Side-chain choices for a minibinder against NorQ

A surface that mixes charged side chains, hydrophobic patches and an exposed strand asks a binder to satisfy charge, shape and backbone hydrogen bonding at once. That was the problem posed by this site on the nitric oxide reductase Q protein (NorQ) from Nitrososphaerota. All structures and binding outcomes described here were computed, not measured.

Target sequence: MLQDSKYLDWNNSFEKIEKAFEAGLFVIIIGPKGTGKTTLVREFAKRKSVNLDSINFSLRTRESHLVGTKTLENGTVGFIEGLLVKSMKEGNMLYLDEINSAEADVLLRLDEALDDRRQIVLKESTGETIQAKEGWFVIATINPLSHVGTKELPPQILSRFPVRIRLEYPPEDIEHIVNDTV

Starting 66-residue minibinder: PLHYLFKTEEGALAFVRKAKHRFEDNPDISASVTFTLPEIIATVDYKGVIAEEDFRFLDAIWEEFR

Co-folded model of the target and the binder:
Amino acid sequence: MLQDSKYLDWNNSFEKIEKAFEAGLFVIIIGPKGTGKTTLVREFAKRKSVNLDSINFSLRTRESHLVGTKTLENGTVGFIEGLLVKSMKEGNMLYLDEINSAEADVLLRLDEALDDRRQIVLKESTGETIQAKEGWFVIATINPLSHVGTKELPPQILSRFPVRIRLEYPPEDIEHIVNDTV
Amino acid sequence: PLHYLFKTEEGALAFVRKAKHRFEDNPDISASVTFTLPEIIATVDYKGVIAEEDFRFLDAIWEEFR
Repeated sequence: MLQDSKYLDWNNSFEKIEKAFEAGLFVIIIGPKGTGKTTLVREFAKRKSVNLDSINFSLRTRESHLVGTKTLENGTVGFIEGLLVKSMKEGNMLYLDEINSAEADVLLRLDEALDDRRQIVLKESTGETIQAKEGWFVIATINPLSHVGTKELPPQILSRFPVRIRLEYPPEDIEHIVNDTV
Repeated sequence: PLHYLFKTEEGALAFVRKAKHRFEDNPDISASVTFTLPEIIATVDYKGVIAEEDFRFLDAIWEEFR
């Protein structure tokens, strides 16, 4: 069996993401399935030695998956933080896969954190304001060819991602390599 | 929308960073850069008519970083 496990950055997207990361500008990657979006993001986090939190959006994604939910155990009220809040508190890289699959209420809560203040109010808990730790960095993806349940992002959400990388299918001379690894 | 062409990725990112800071309290103006080979183009979207002072600011930072 031939080994071909190395990620191929045929679009030079790694360096584009790195420059955005250094500038503190959030990134959205636009491209169909099979263009290596998720592999690119995971490889970037690995090479930068940053923790990566990932959310795969779907019609079943709930606001509580982002921010958290109240718990009640033996009469004691607690709170379990969601991935958005966790990534903000820890200063992790946050990967938002297929963000255009999210419902409007989920997008609205996400938009609060993506604002330039990088803050979100935990109204579900004590009403405390969570300020993102220095180094918190968000990469989102959209698949423009996704069927059913896919929608255009509201302009206000899209404006939170000032760096936009369009990925297309690779040139013919490397197409067989990308297809073999997908 | 306004479109600005850049020679380098660093220049376009600096432009977008400064534009976002300048307009951070103005929801009617947003700046972005799209990397589509071979061109590096930053776009400034706005509602209505862009003010002369805002246009001059954008033109000045484009000249600085182009």

Each variant made one substitution in the running best, which at first was the starting design.

Binder valine 33 to tryptophan altered the second strand, where the valine touched target Val163 and formed backbone hydrogen bonds with Pro162 and Arg164. The variant underperformed in silico and was dropped. It could not be placed reliably on the target, perhaps because the bulky indole disturbed the strand pairing.

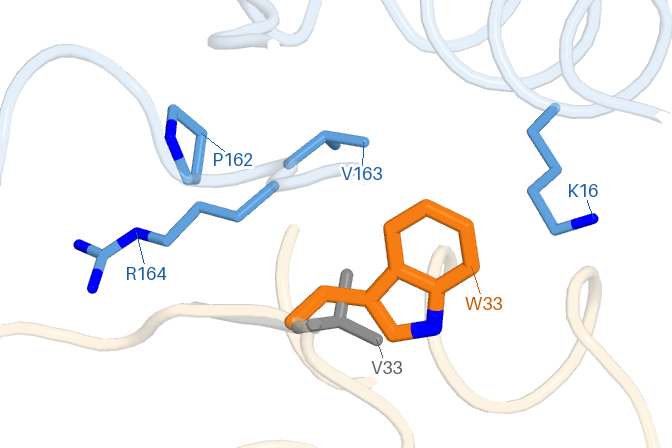
Valine 33 (gray) to tryptophan (orange), overlaid on the earlier pose, with target Lys16, Pro162, Val163 and Arg164 (blue). Throughout, dashed lines are the polar contacts of just the one model drawn; some don't hold up in repeat predictions, and the text doesn't count them.

Glutamate 24 to arginine changed a binder loop residue lying close to target Asp116. This was predicted to be advantageous and became the running best. The arginine only grazed Asp116, so the gain probably came more from removing repulsion between carboxylates than from new contact.

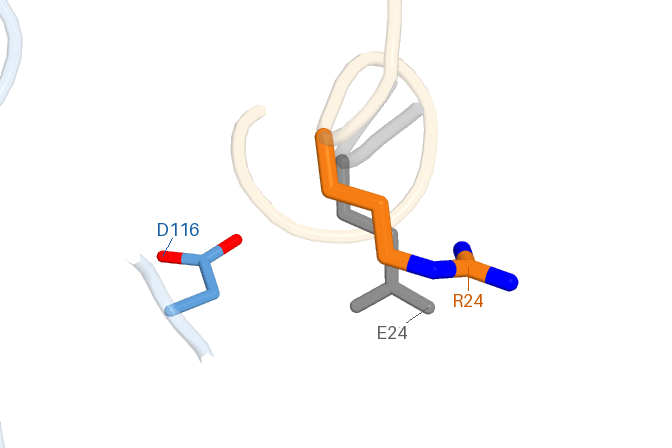
Glutamate 24 to arginine, with target Asp116.

Threonine 34 to aspartate came just after the binder's second strand, where the threonine rested against target Arg164. The variant outperformed the running best by a wide margin in silico and replaced it. The aspartate still lay against Arg164, while binder Phe35 gained a backbone hydrogen bond to target Lys16 and binder Glu9 lost its salt bridge to that lysine. A negative charge plausibly suited the neighborhood of target Arg164 and Arg166.

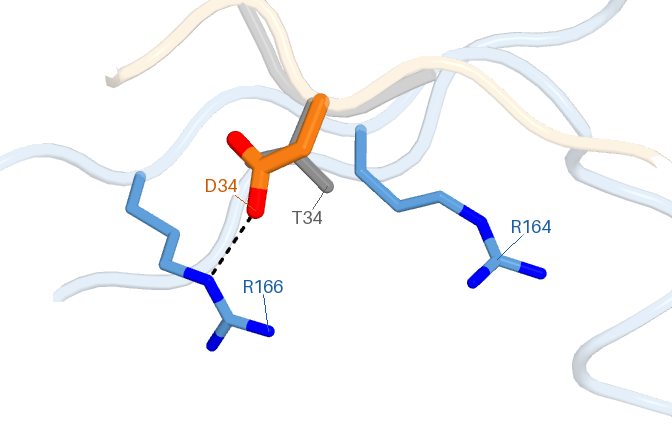
Threonine 34 to aspartate, with target Arg164 and Arg166.

Phenylalanine 57 to isoleucine affected a residue in the binder's second helix with no lasting target contact. It was predicted to be tolerated, leaving the running best unchanged. The isoleucine did not engage the target either.

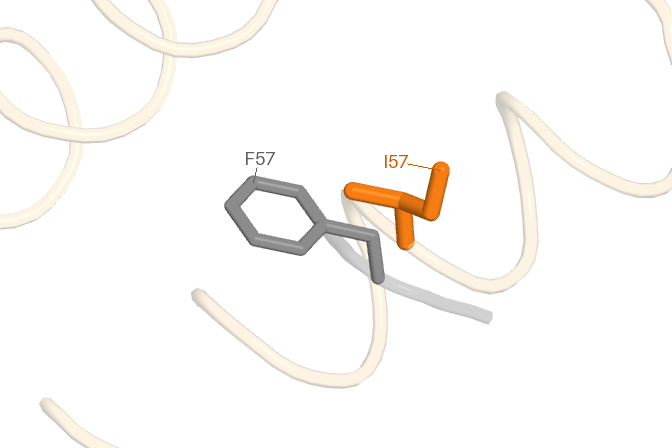
Phenylalanine 57 to isoleucine, with no target residue close enough to show.

Glutamate 9 to leucine, in the binder's first helix, replaced a salt-bridge partner of target Lys19. The substitution was predicted to be damaging and was set aside. Leucine touched target Glu15 and Lys19, and binder Asp34 lost contact with target Arg164. Nonpolar contact apparently could not make up for the charge pair.

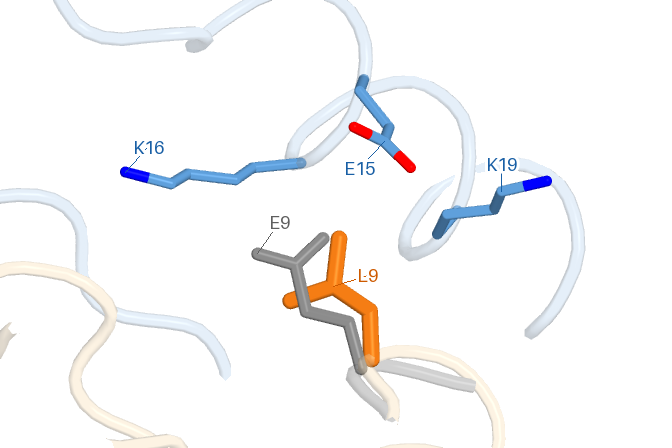
Glutamate 9 to leucine, with target Glu15, Lys16 and Lys19.

Phenylalanine 35 to leucine changed a binder loop residue that lay against target Lys16 and Val163 and hydrogen-bonded through its backbone to Lys16 and Arg164. This variant outperformed the running best in silico and was carried forward. Leucine kept those contacts except the hydrogen bond to Lys16. Binder Thr36 now reached target Lys16 and Ile165, although binder Val33 lost contact with target Val163. The smaller hydrophobic side chain may have let the loop settle more comfortably.

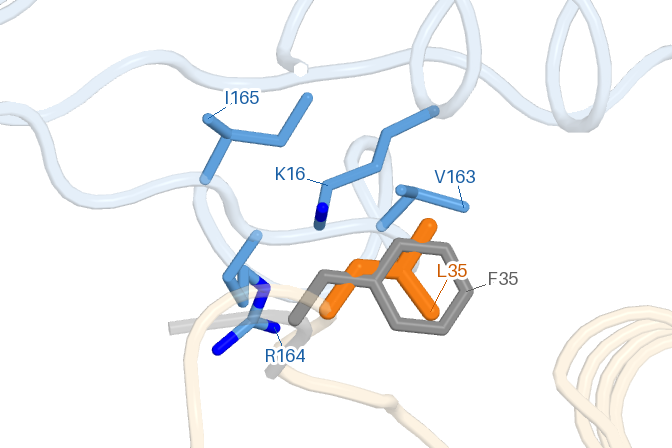
Phenylalanine 35 to leucine, with target Lys16, Val163, Arg164 and Ile165.

Binder leucine 35 to alanine shortened the side chain now touching target Lys16 and Val163. It was predicted to be severely damaging, so leucine stayed. Alanine still touched Lys16 and made backbone hydrogen bonds to it and Arg164, but no longer reached Val163, and binder Asp34 and Thr36 also lost packing. A methyl group was probably too small to anchor the loop.

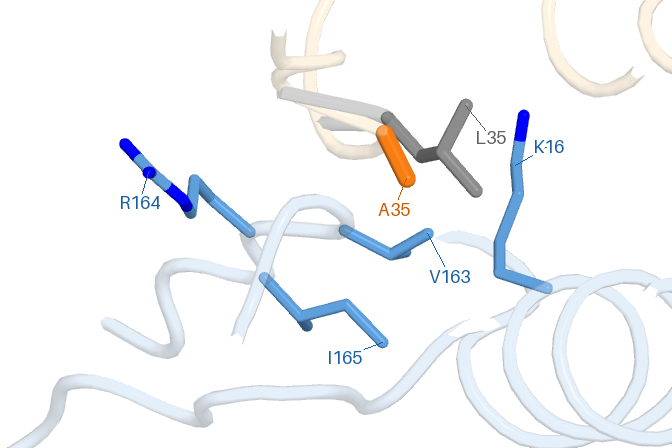
Leucine 35 to alanine, with target Lys16, Val163, Arg164 and Ile165.

Arginine 17 to lysine altered the binder's first helix where it leaned on target Leu25. The variant performed about level with the running best in silico and was not adopted. Lysine kept that contact, touched target Ala23 and hydrogen-bonded to its backbone. Either long, basic side chain seemed adequate.

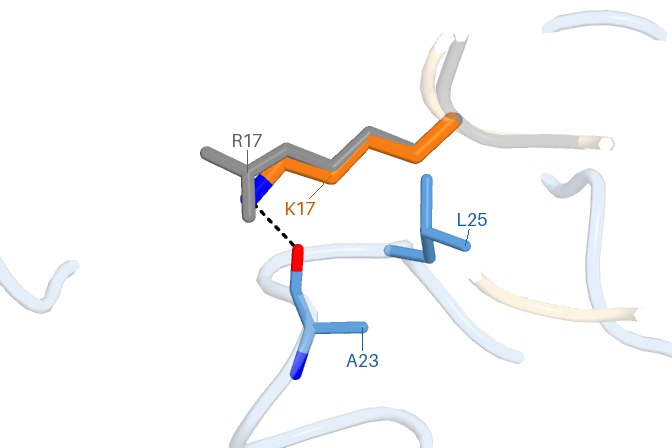
Arginine 17 to lysine, with target Ala23 and Leu25.

Leucine 13 to lysine, a turn earlier in that helix, replaced a side chain nestled against target Lys19 and Leu25. The variant underperformed badly in silico and was discarded. No dependable binding arrangement emerged. A likely cause was the positive charge placed in a hydrophobic contact beside a target lysine.

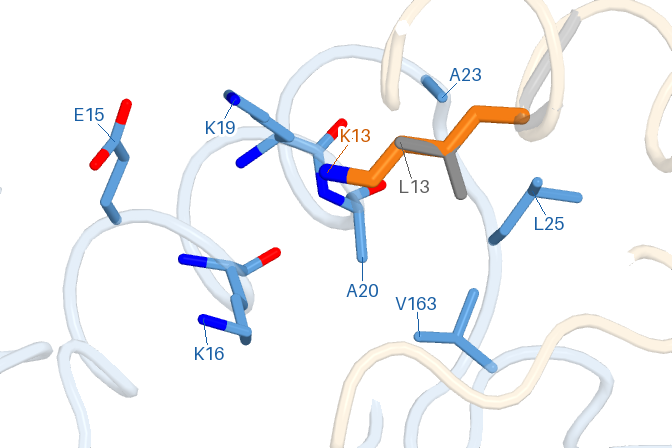
Leucine 13 to lysine, overlaid on the earlier pose, with target residues including Lys16, Lys19 and Leu25.

Histidine 3 to leucine involved a residue in the binder's first strand that had no persistent contact with NorQ. It was predicted to be tolerated but was not kept. Leucine likewise stayed off the interface, which probably explained the lack of change.

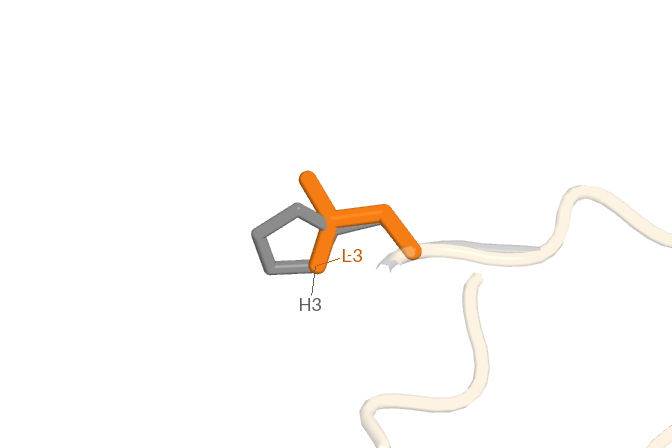
Histidine 3 to leucine, with no target residue close enough to show.

Threonine 36 to arginine changed a binder loop residue that touched target Lys16, Ile165 and Arg166 and hydrogen-bonded to the Arg166 backbone. Predicted to be highly damaging, it went no further. Of those interactions, arginine retained only the contact with Arg166, bringing like charges together. Repulsion and the missing hydrogen bond were the likely costs.

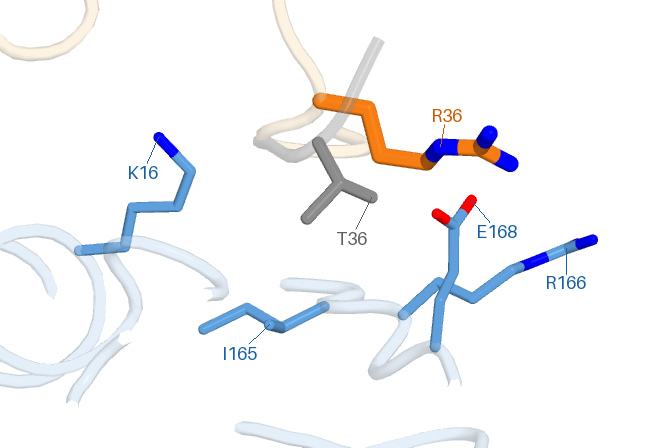
Threonine 36 to arginine, with target Lys16, Ile165, Arg166 and Glu168.

Binder threonine 36 to serine removed a methyl group from the same contact with target Lys16, Ile165 and Arg166. This was predicted to be tolerated, and the running best kept threonine. Serine lost the packing against Lys16 and Ile165 but still touched Arg166 and bonded to its backbone, suggesting that the hydroxyl mattered more than the methyl.

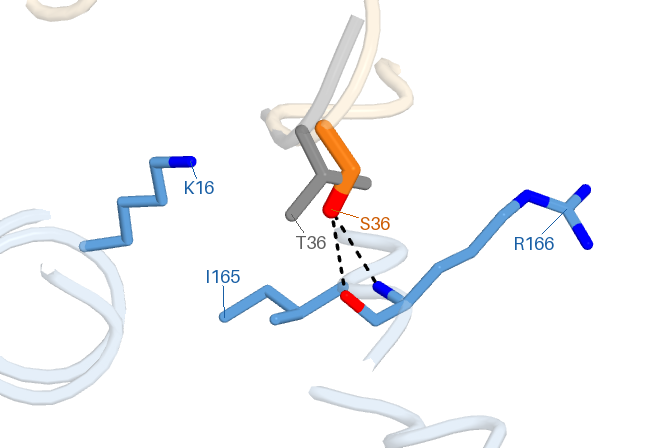
Threonine 36 to serine, with target Lys16, Ile165 and Arg166.

Binder leucine 35 to glutamate put a carboxylate where leucine met target Lys16 and Val163. In silico, the variant greatly underperformed the running best, which stood. Its position on the target was uncertain. Despite the positive charges nearby, this spot seemed to require a nonpolar side chain.

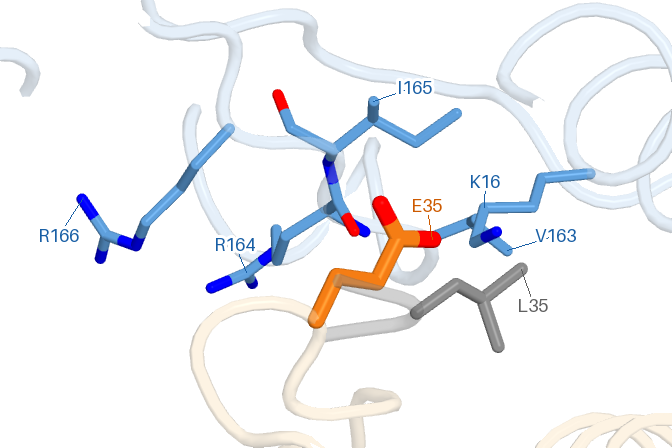
Leucine 35 to glutamate, overlaid on the earlier pose, with target residues including Lys16, Val163 and Arg164.

Binder leucine 35 to isoleucine moved the branch point of the side chain touching target Lys16 and Val163. The change was predicted to be damaging and was not retained. Isoleucine kept leucine's contacts, reached target Ile165 and added a backbone hydrogen bond to Lys16, so the contacts did not explain the result. Branching nearer the backbone may have strained the loop.

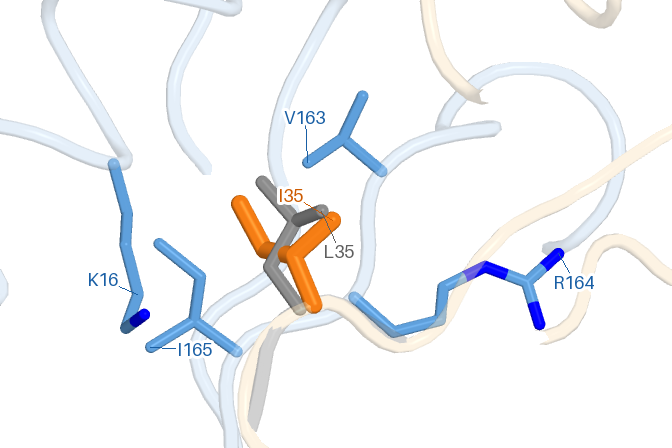
Leucine 35 to isoleucine, with target Lys16, Val163, Arg164 and Ile165.

Binder leucine 13 to phenylalanine enlarged the side chain lying against target Lys19 and Leu25. The variant underperformed heavily in silico, and leucine remained. The ring additionally reached target Ala20, Ala23 and Val163, but binder Glu10 lost its packing against Lys19, and binder Val16 and Arg17 lost theirs against Leu25. The extra bulk may have propped the helix away from the target.

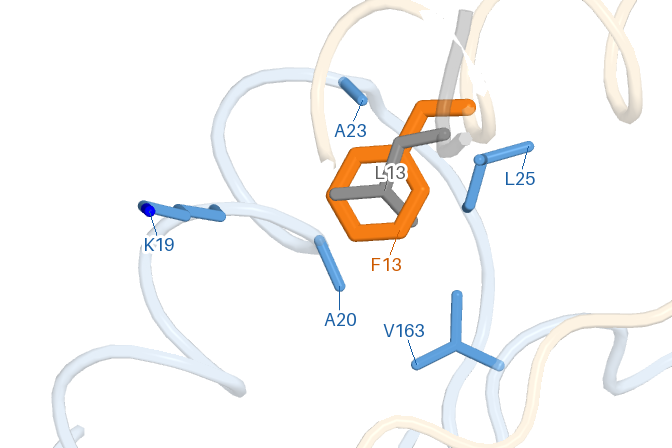
Leucine 13 to phenylalanine, with target Lys19, Ala20, Ala23, Leu25 and Val163.

Serine 30 to leucine altered the binder's second strand where it just brushed target Ser159. It was predicted to be damaging and was left out. Leucine made fuller contact with Ser159, while binder Arg24 lost contact with target Asp116. The binder may have shifted to accommodate it, though the contacts gave no clear explanation.

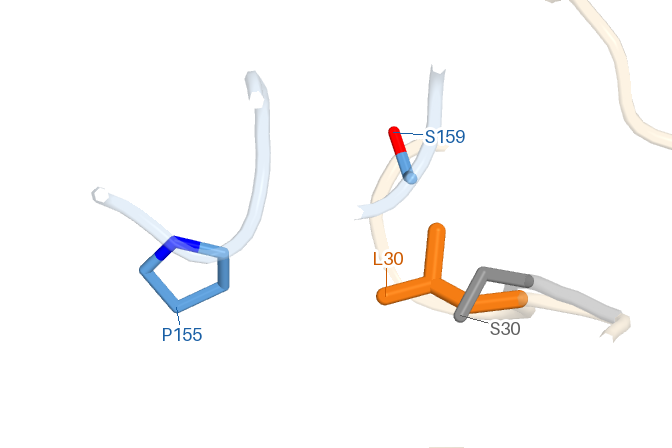
Serine 30 to leucine, with target Pro155 and Ser159.

The overall best design combined glutamate 24 to arginine, threonine 34 to aspartate and phenylalanine 35 to leucine. It far outperformed the starting design in silico, and its interface was predicted with confidence.

Final sequence: PLHYLFKTEEGALAFVRKAKHRFRDNPDISASVDLTLPEIIATVDYKGVIAEEDFRFLDAIWEEFR

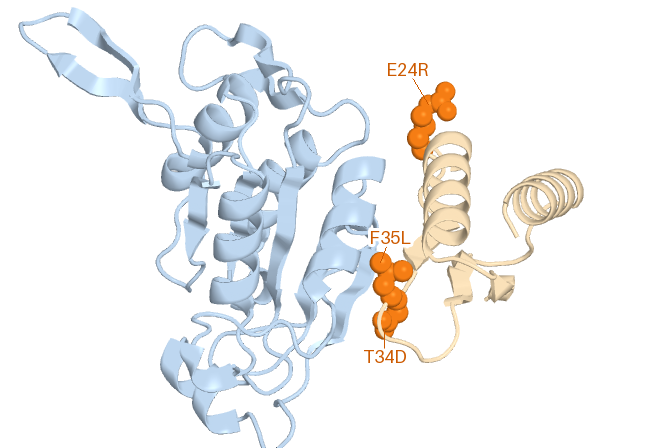
The final complex, with the target pale blue, the binder pale orange and side chains that differ from the start as orange spheres.

Taken together, the predictions favored a binder whose backbone at positions 33 and 35 paired with the target backbone around Pro162 and Arg164. Along that binder segment, they preferred valine over tryptophan at 33, aspartate at 34 to form a salt bridge with target Arg166, leucine at 35 against target Val163, and a small hydroxyl side chain at 36. In the binder's first helix, the favored interface set Leu13 against target Lys19 and Leu25, paired glutamates at 9 and 10 with target Lys19, and paired binder Lys20 with target Asp116. The predictions disfavored like charges facing each other at binder positions 24 and 36, leucine at 9 or 30, and every alternative to leucine tried at 13 and 35, even those that touched more of the target.